Q: What surface of the target does this binder cover?

A: The target is an ASCH domain-containing protein from Microterricola. Two helices of an 80-residue minibinder lie across its N-terminal stretch, several acidic patches, a proline-containing loop and a helix end that presents an arginine. Every structure and every change in binding here comes from prediction, not measurement.

Q: The target sequence is: MSFPTVDGLRTMELGHPGSSRTFLNDCVLNGTKRATAGLLSEYVDEGEPWEHVGERMVLVDDDTQPLGTIEITRVEETTFAEVTWEFAAAEGEGYADLAEWRSTHVEFWARSGDTVTDDTPVLCIYFDLISRGGVLHPAG

The starting binder is: QPPPAARSAAYRRLRRIYERLRRLYALQYQYIESNSSLSAAERQRLYKELRRNYRRLRRRFFALFQALRNAGLLDGDEPQ

A model of the two together, with the target as the first chain:
Amino acid sequence: MSFPTVDGLRTMELGHPGSSRTFLNDCVLNGTKRATAGLLSEYVDEGEPWEHVGERMVLVDDDTQPLGTIEITRVEETTFAEVTWEFAAAEGEGYADLAEWRSTHVEFWARSGDTVTDDTPVLCIYFDLISRGGVLHPAG
Amino acid sequence: QPPPAARSAAYRRLRRIYERLRRLYALQYQYIESNSSLSAAERQRLYKELRRNYRRLRRRFFALFQALRNAGLLDGDEPQ
């Protein structure tokens, strides 16, 4: 385990700090956001293991306060070009179509200095919210 | 018999350092976002530098965490 834990669980840090993170966290907490995407290069650069099916994680705000517990349900490596509408809809962020998902994510990653192309590897991660508020201990 | 469930003082201190690192990152990000005197190019450059610096510090923190865990200095209820 390469990350320090919050109450024994790896943290999920959605989006960029500030209001965009608050919006994404609210989407998870209201049940509409059930997926997120990461760049594989970032996992490699940090030496961070991929999420795995059955793993529980703590959704945190910028103060590292626990907002809820999620459980990973599906993990798929793909390329930016091959991200599906099923995934984009599961992100629950109100995309009208895949073109909007693509343009939003180009901008999101460019904001932190990452240039994506069609061949860029992406990890598509699906999850369910299993509790809100306090943190559940890891599943036995 | 009470269970040995409490996290060590060293574990709690490391958790607070991580929280502080993340809070500082968020505050600096907010400063860049709200600074109306920055051009778009300056803002992007500062976001890039901030994120790379945050990732570097977090990686160093995780290396320290791993070293202390391997030395048994974070144990309260971890397996041997």

Each mutant is made from the best binder so far, the parent. What does the edit Y25->F do?

A: Predicted affinity falls. Either ring rests against target P17, but the binder shifts position with phenylalanine. The tyrosine hydroxyl has no evident partner, so the contacts leave the loss unexplained. The parent keeps Y25.

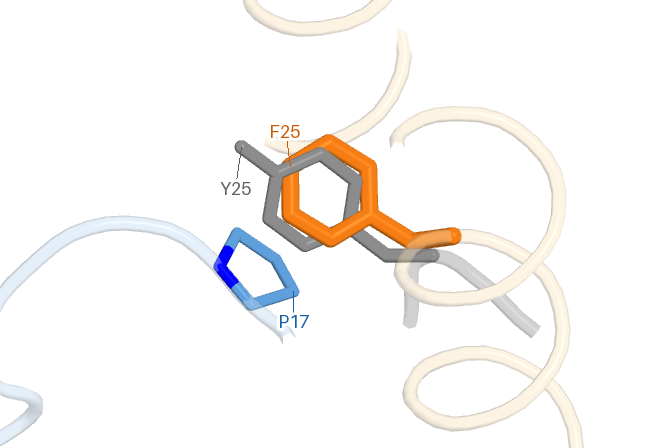
Y25->F beside target P17, with the old side chain gray, the new one orange and target residues blue. The close-ups each come from a single predicted structure, whose polar contacts are dashed; some don't hold up in repeat predictions, and the text doesn't count them.

Q: What about R58->Y, on the second helix?

A: It is predicted to destabilize the complex greatly. The arginine touches target F3 and forms salt bridges with target E13 and E46. The mutant cannot be placed reliably, perhaps because a bulky neutral ring suits this acidic spot poorly.

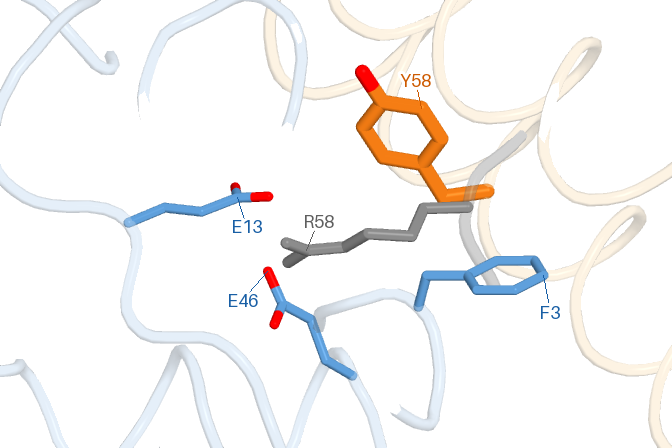
R58->Y with target F3, E13 and E46.

Q: And R58->I?

A: Predicted affinity decreases. Isoleucine makes no lasting contact, and binder Y29 and Y47 lose hydrogen bonds to target R111, as binder Y54 does to target E13. Both replacements suggest that this position needs a long, positive side chain, and R58 stays.

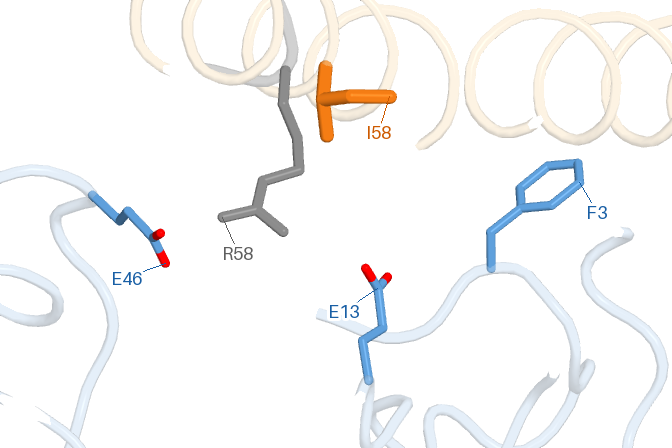
R58->I with target F3, E13 and E46.

Q: How do Y47->W, K48->R and R51->N fare together?

A: Predicted affinity rises, and this mutant becomes the parent. On the second helix, W47 still lies against target R111, without the tyrosine's hydrogen bond, and R48 keeps the contact with target G113. Position 51 trades a salt bridge with target E42 for a hydrogen bond to the backbone of target R111.

The binder also shifts: its A26 and Q30 reach target P17 and G18, and its R55 pairs with target D114, while its Y54 and F65 let go of target E13 and P4. The gain may come from this new seating, and no single edit can be credited.

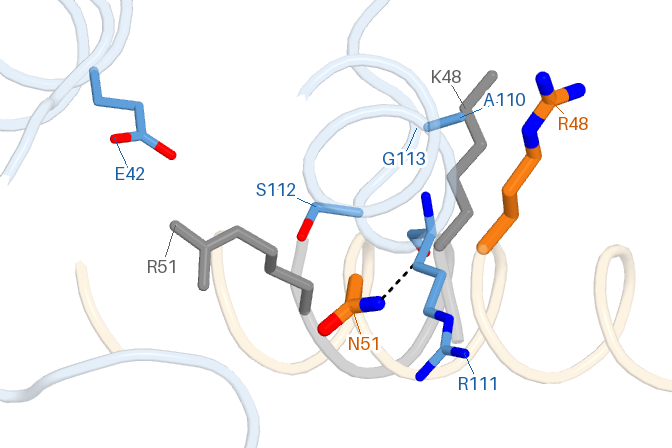
R51->N and K48->R with target E42, A110, R111, S112 and G113.

Q: What happens with F61->R?

A: The edit is predicted to be harmful and is dropped. Neither residue holds a contact with the target, yet nearby binder R58 loses its salt bridge to target E13. A second positive charge about a helical turn away may disturb that arginine.

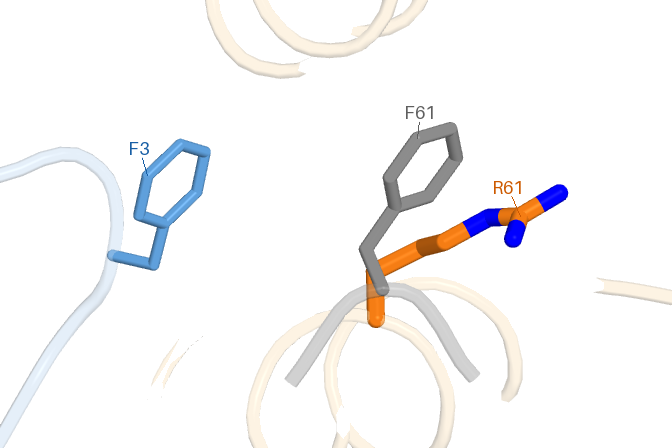
F61->R with target F3.

Q: Suppose the edits are Y11->G, R22->D, Y29->N and F62->M?

A: Predicted affinity falls sharply, and no dependable arrangement emerges. In the parent, Y11 only grazes the target, R22 pairs with target E13, Y29 meets target H16, P17 and R111, and F62 lies against target F3 and E48. Removing three rings, putting glycine in a helix and bringing an acid near target E13 could all contribute. None is kept.

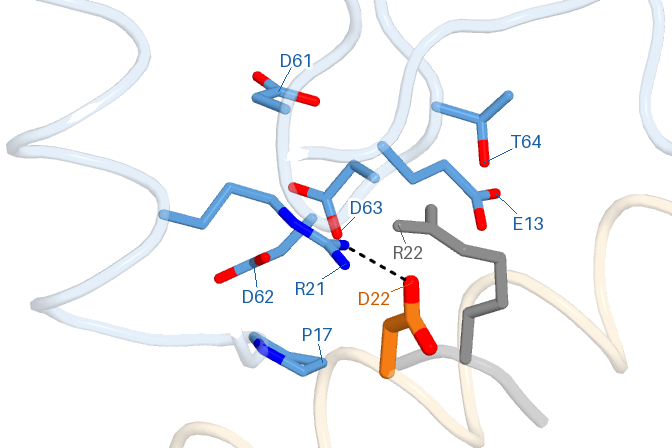
R22->D with target E13, P17, R21, D61, D62, D63 and T64.

Q: What of E19->F, E33->D, R55->Q and F62->N?

A: The set is predicted to be harmless but no improvement, so the parent stands. F19 adds target P4 to the existing contact with target T64, and position 33 remains marginal. Q55 gives up salt bridges to target E42 and D114. N62 exchanges contact with target F3 and E48 for a hydrogen bond to the backbone of target E46, while binder R59 gains bonds to the backbone of target V44 and D45. Gains and losses plausibly cancel.

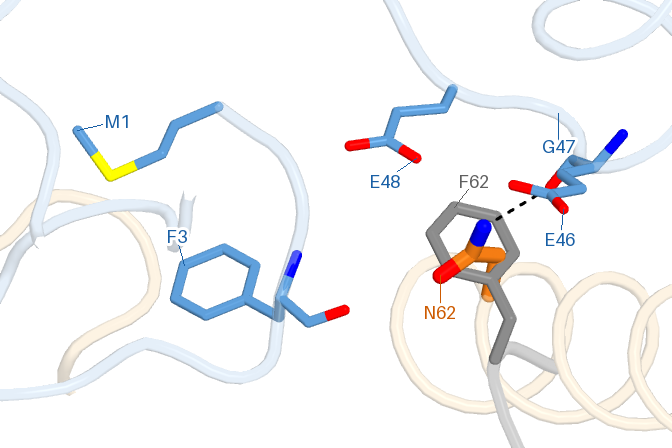
F62->N with target M1, F3, E46, G47 and E48.

Q: And Q44->E alone?

A: It is predicted to stabilize the complex, and E44 joins the parent. The glutamine touches target R111 and hydrogen-bonds to the backbone of target A110. Glutamate, almost the same shape, replaces that bond with a salt bridge to target R111, the likeliest source of the gain. Other contacts rearrange too, with binder Q30 and E33 gaining hydrogen bonds to target D62 and S19.

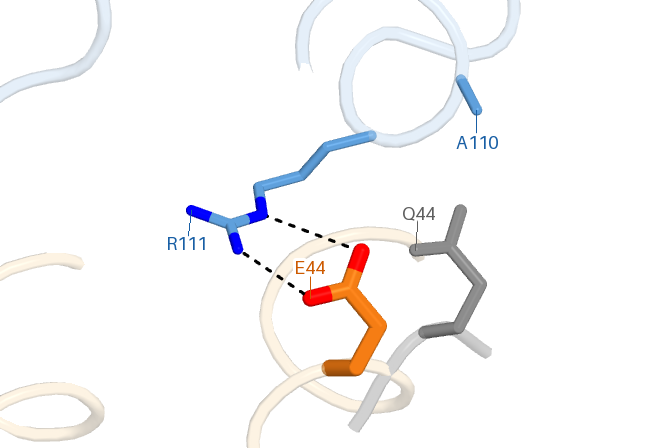
Q44->E with target A110 and R111.

Q: What follows from R15->H, E33->A and E44->A?

A: Predicted affinity decreases, leaving the parent as it is. H15 keeps the hydrogen bond to the backbone of target T5 but loses target P4. Neither alanine holds on to the target, so the bonds to target S19 and the salt bridge to target R111 disappear. That fits a useful role for E44, though its share of the loss is not isolated.

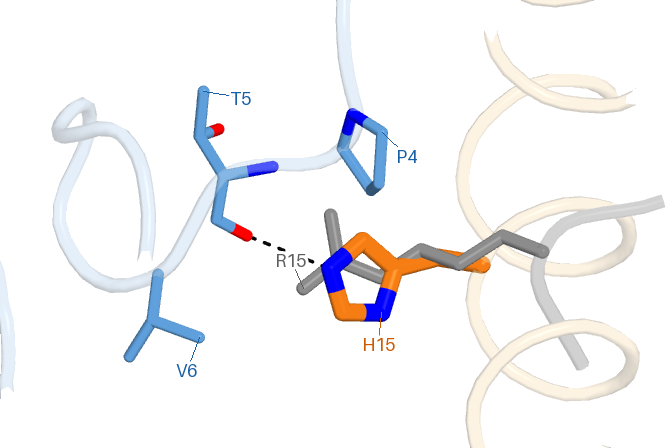
R15->H with target P4, T5 and V6.

Q: How about R15->N, E19->I, Q30->R and Q66->H?

A: Predicted affinity increases, and all four pass into the parent. N15 preserves the bond to the backbone of target T5, and I19 settles against target T64, which the glutamate only brushes. R30 turns a hydrogen bond with target D62 into a salt bridge. H66 keeps the bond to the backbone of target G47 and adds others to target E48 and the backbone of target E46.

Binder Y11 and L14 also gain contacts at the target's N-terminus, although binder R55 and R58 lose salt bridges to target D45 and E13. A better match to the acidic loops may explain the result, but the credit belongs to the group.

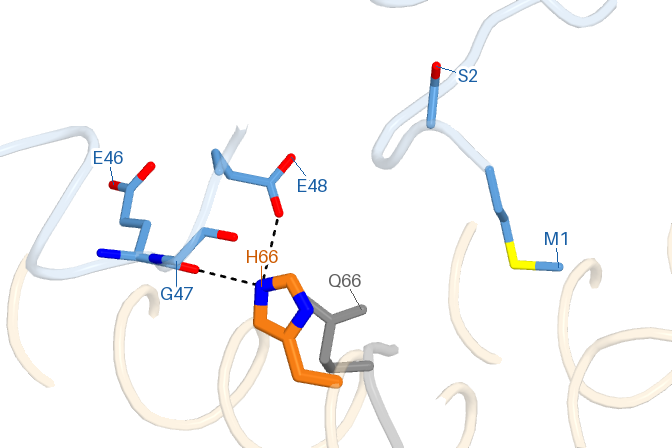
Q66->H with target M1, S2, E46, G47 and E48.

Q: What does Y25->F do in this parent?

A: Here predicted affinity falls steeply, so Y25 stays. The phenylalanine no longer holds target P17, binder A26 loses that proline too, and binder Y29 loses target H16 and its bond to target R111. Taken with the earlier result, this suggests that tyrosine helps seat this part of the first helix, though how its hydroxyl does so is unclear.

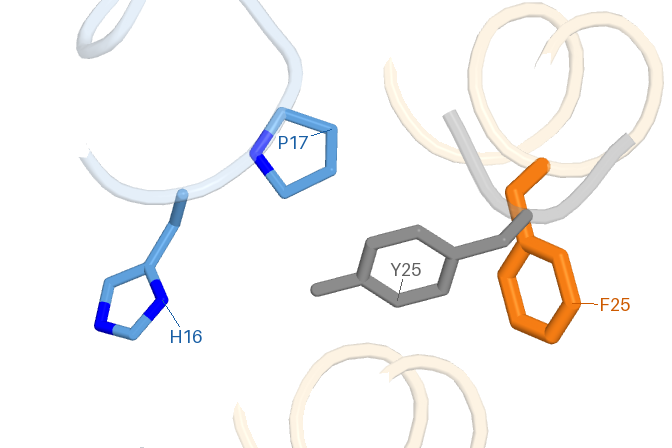
Y25->F with target H16 and P17.

Q: And R58->K?

A: Predicted affinity is about unchanged, and the parent retains arginine. In this parent, R58 has its only salt bridge with target E46, and lysine preserves it. Alongside the earlier tyrosine and isoleucine mutants, this points to positive charge as the feature that matters.

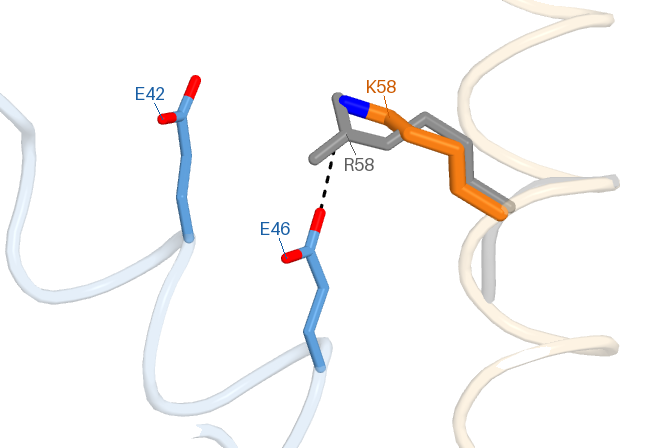
R58->K with target E42 and E46.

Q: What do Y11->I, Y18->L and R22->M do on the first helix?

A: They are predicted to be very harmful and are discarded. The parent's Y11 touches target M1 and F3 and hydrogen-bonds to target S2 and T5. Its Y18 covers target F3 and P4, and its R22 bonds to target T11 and E13. The mutant has no trustworthy placement, possibly because these nonpolar replacements offer neither broad rings nor comparable hydrogen bonds.

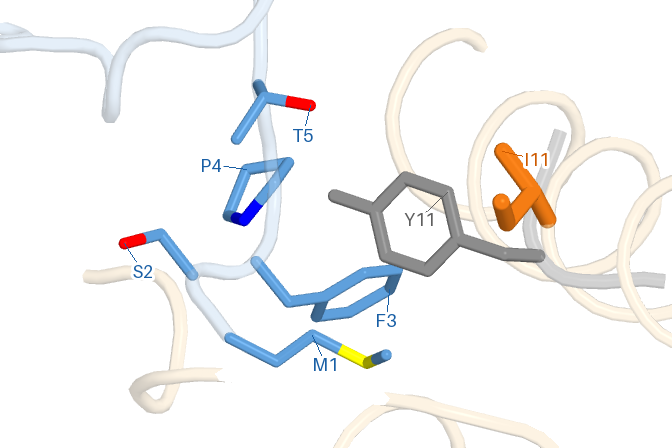
Y11->I, with the mutant laid onto the parent's pose, beside target M1, S2, F3, P4 and T5.

Q: What about Q1->N, R7->W, W47->F and F62->Y?

A: Together they are predicted to be harmless, with no gain to carry forward. Position 1 has no stable partner either way, W7 makes fuller contact with target M1, and F47 lies against target R111 as tryptophan does. Y62 keeps the phenylalanine's contacts and adds a bond to the backbone of target F3. Positions 47 and 62 appear to accept different aromatic rings.

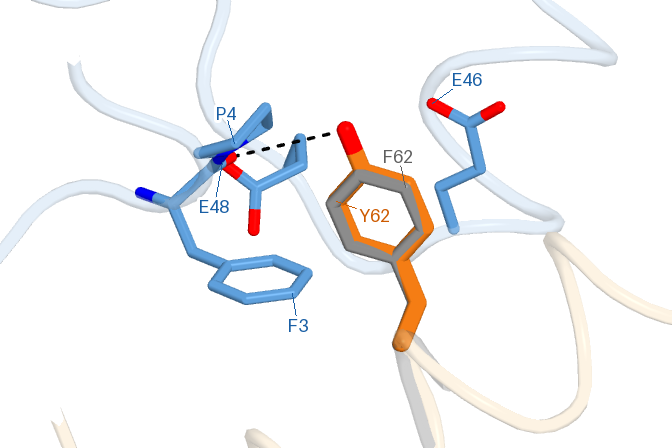
F62->Y with target F3, P4, E46 and E48.

Q: How does R55->K compare?

A: Predicted affinity holds about level, and R55 remains. Lysine reproduces both the salt bridge with target D114 and the hydrogen bond to the backbone of target S112, so either long, positive side chain seems adequate.

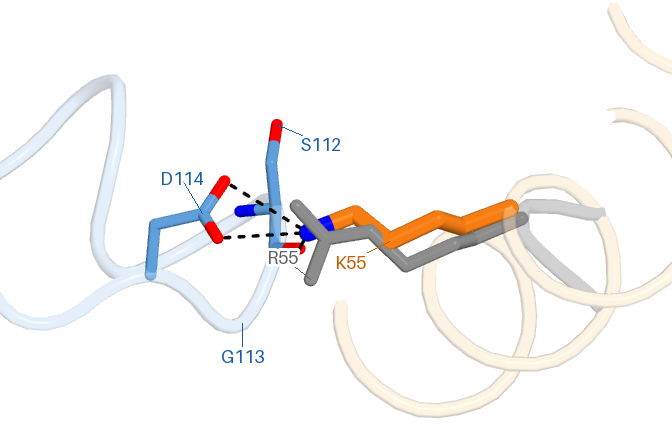
R55->K with target S112, G113 and D114.

Q: And Y29->P, E33->D, F62->M and R69->Q?

A: This mutant is predicted to destabilize the complex severely and is set aside. Its placement is too uncertain to read contacts from. In the parent, Y29 spans target H16, P17 and R111, E33 bonds to target S19, F62 meets target F3, E46 and E48, and R69 touches target M1. Proline is a natural suspect, since it removes the ring and can disrupt the helix, but the other edits may contribute.

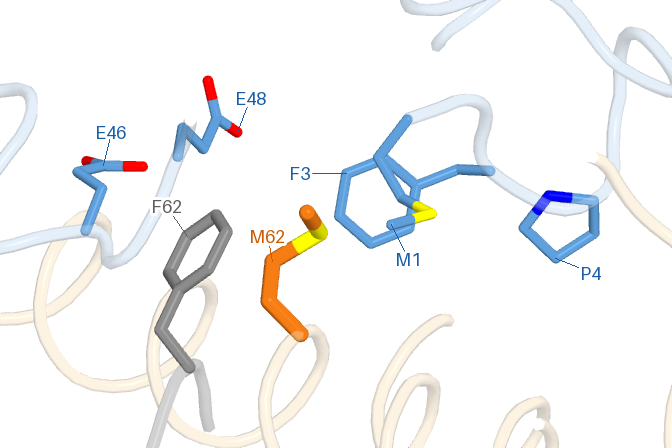
F62->M with target M1, F3, P4, E46 and E48.

Q: What does R22->S do?

A: Predicted affinity stays much the same, and the parent keeps R22. Serine gives up the salt bridge with target E13 and the bond to target T11, but hydrogen-bonds to that same glutamate. The salt bridge therefore looks dispensable here, and its loss alone is unlikely to explain the earlier mutant containing M22.

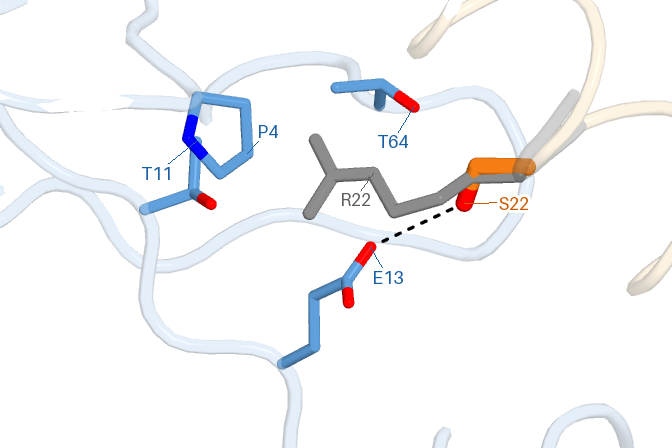
R22->S with target P4, T11, E13 and T64.

Q: What happens with R22->Q, R48->Q, N51->E and F65->T?

A: Predicted affinity decreases greatly, with no reliable structure for the complex. Besides changing R22, the edits replace R48 against target A110 and R111, N51 at the backbone of target R111, and F65 against target M1 and F3. Since serine is tolerated at position 22, the second-helix edits may matter more, but their effects cannot be separated. The parent is retained.

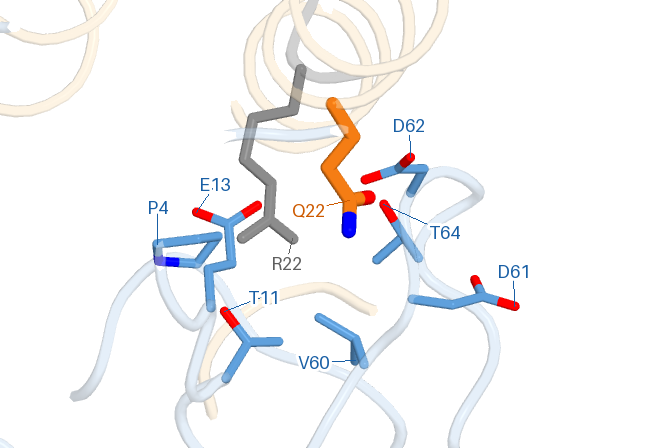
R22->Q, with the mutant laid onto the parent's pose, beside target P4, T11, E13, V60, D61, D62 and T64.

Q: Which design is best overall?

A: It carries R15->N, E19->I, Q30->R, Q44->E, Y47->W, K48->R, R51->N and Q66->H. Its predicted affinity is far above that of the start, and its interface is modelled with confidence.

Its sequence is: QPPPAARSAAYRRLNRIYIRLRRLYALQYRYIESNSSLSAAERERLWRELNRNYRRLRRRFFALFHALRNAGLLDGDEPQ

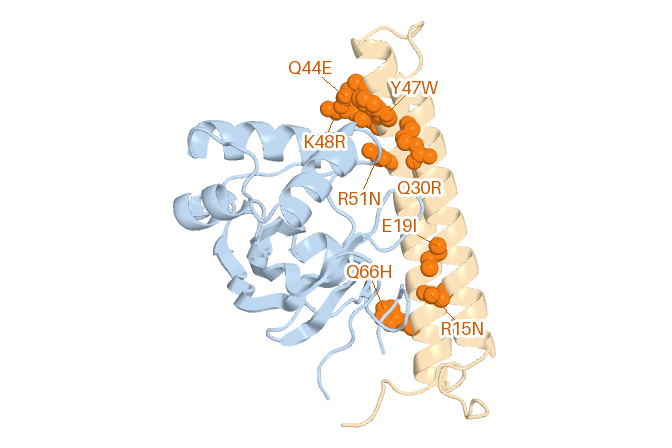
The final complex, with the target pale blue, the binder pale orange and side chains that differ from the start as orange spheres.

Q: What does this target want from a binder?

A: The predictions favor aromatic rings at binder positions 11, 18, 62 and 65 around target F3 and its neighbors, though the evidence comes from grouped edits. Against target P17 they favor binder Y29 and, more clearly, Y25. Around target R111 they favor an acid at binder position 44, a ring at 47 and a backbone hydrogen bond from N51.

The target's acids are best met, in these models, by binder R30 at target D62, arginine or lysine at binder positions 55 and 58 for target D114 and E46, and binder H66 along the loop bearing target E48. Binder position 22 can reach target E13 with arginine or serine.

The predictions argue against phenylalanine at binder position 25, uncharged replacements such as tyrosine or isoleucine at 58, arginine at 61, and combinations that strip several interface rings or put glycine or proline into the first helix.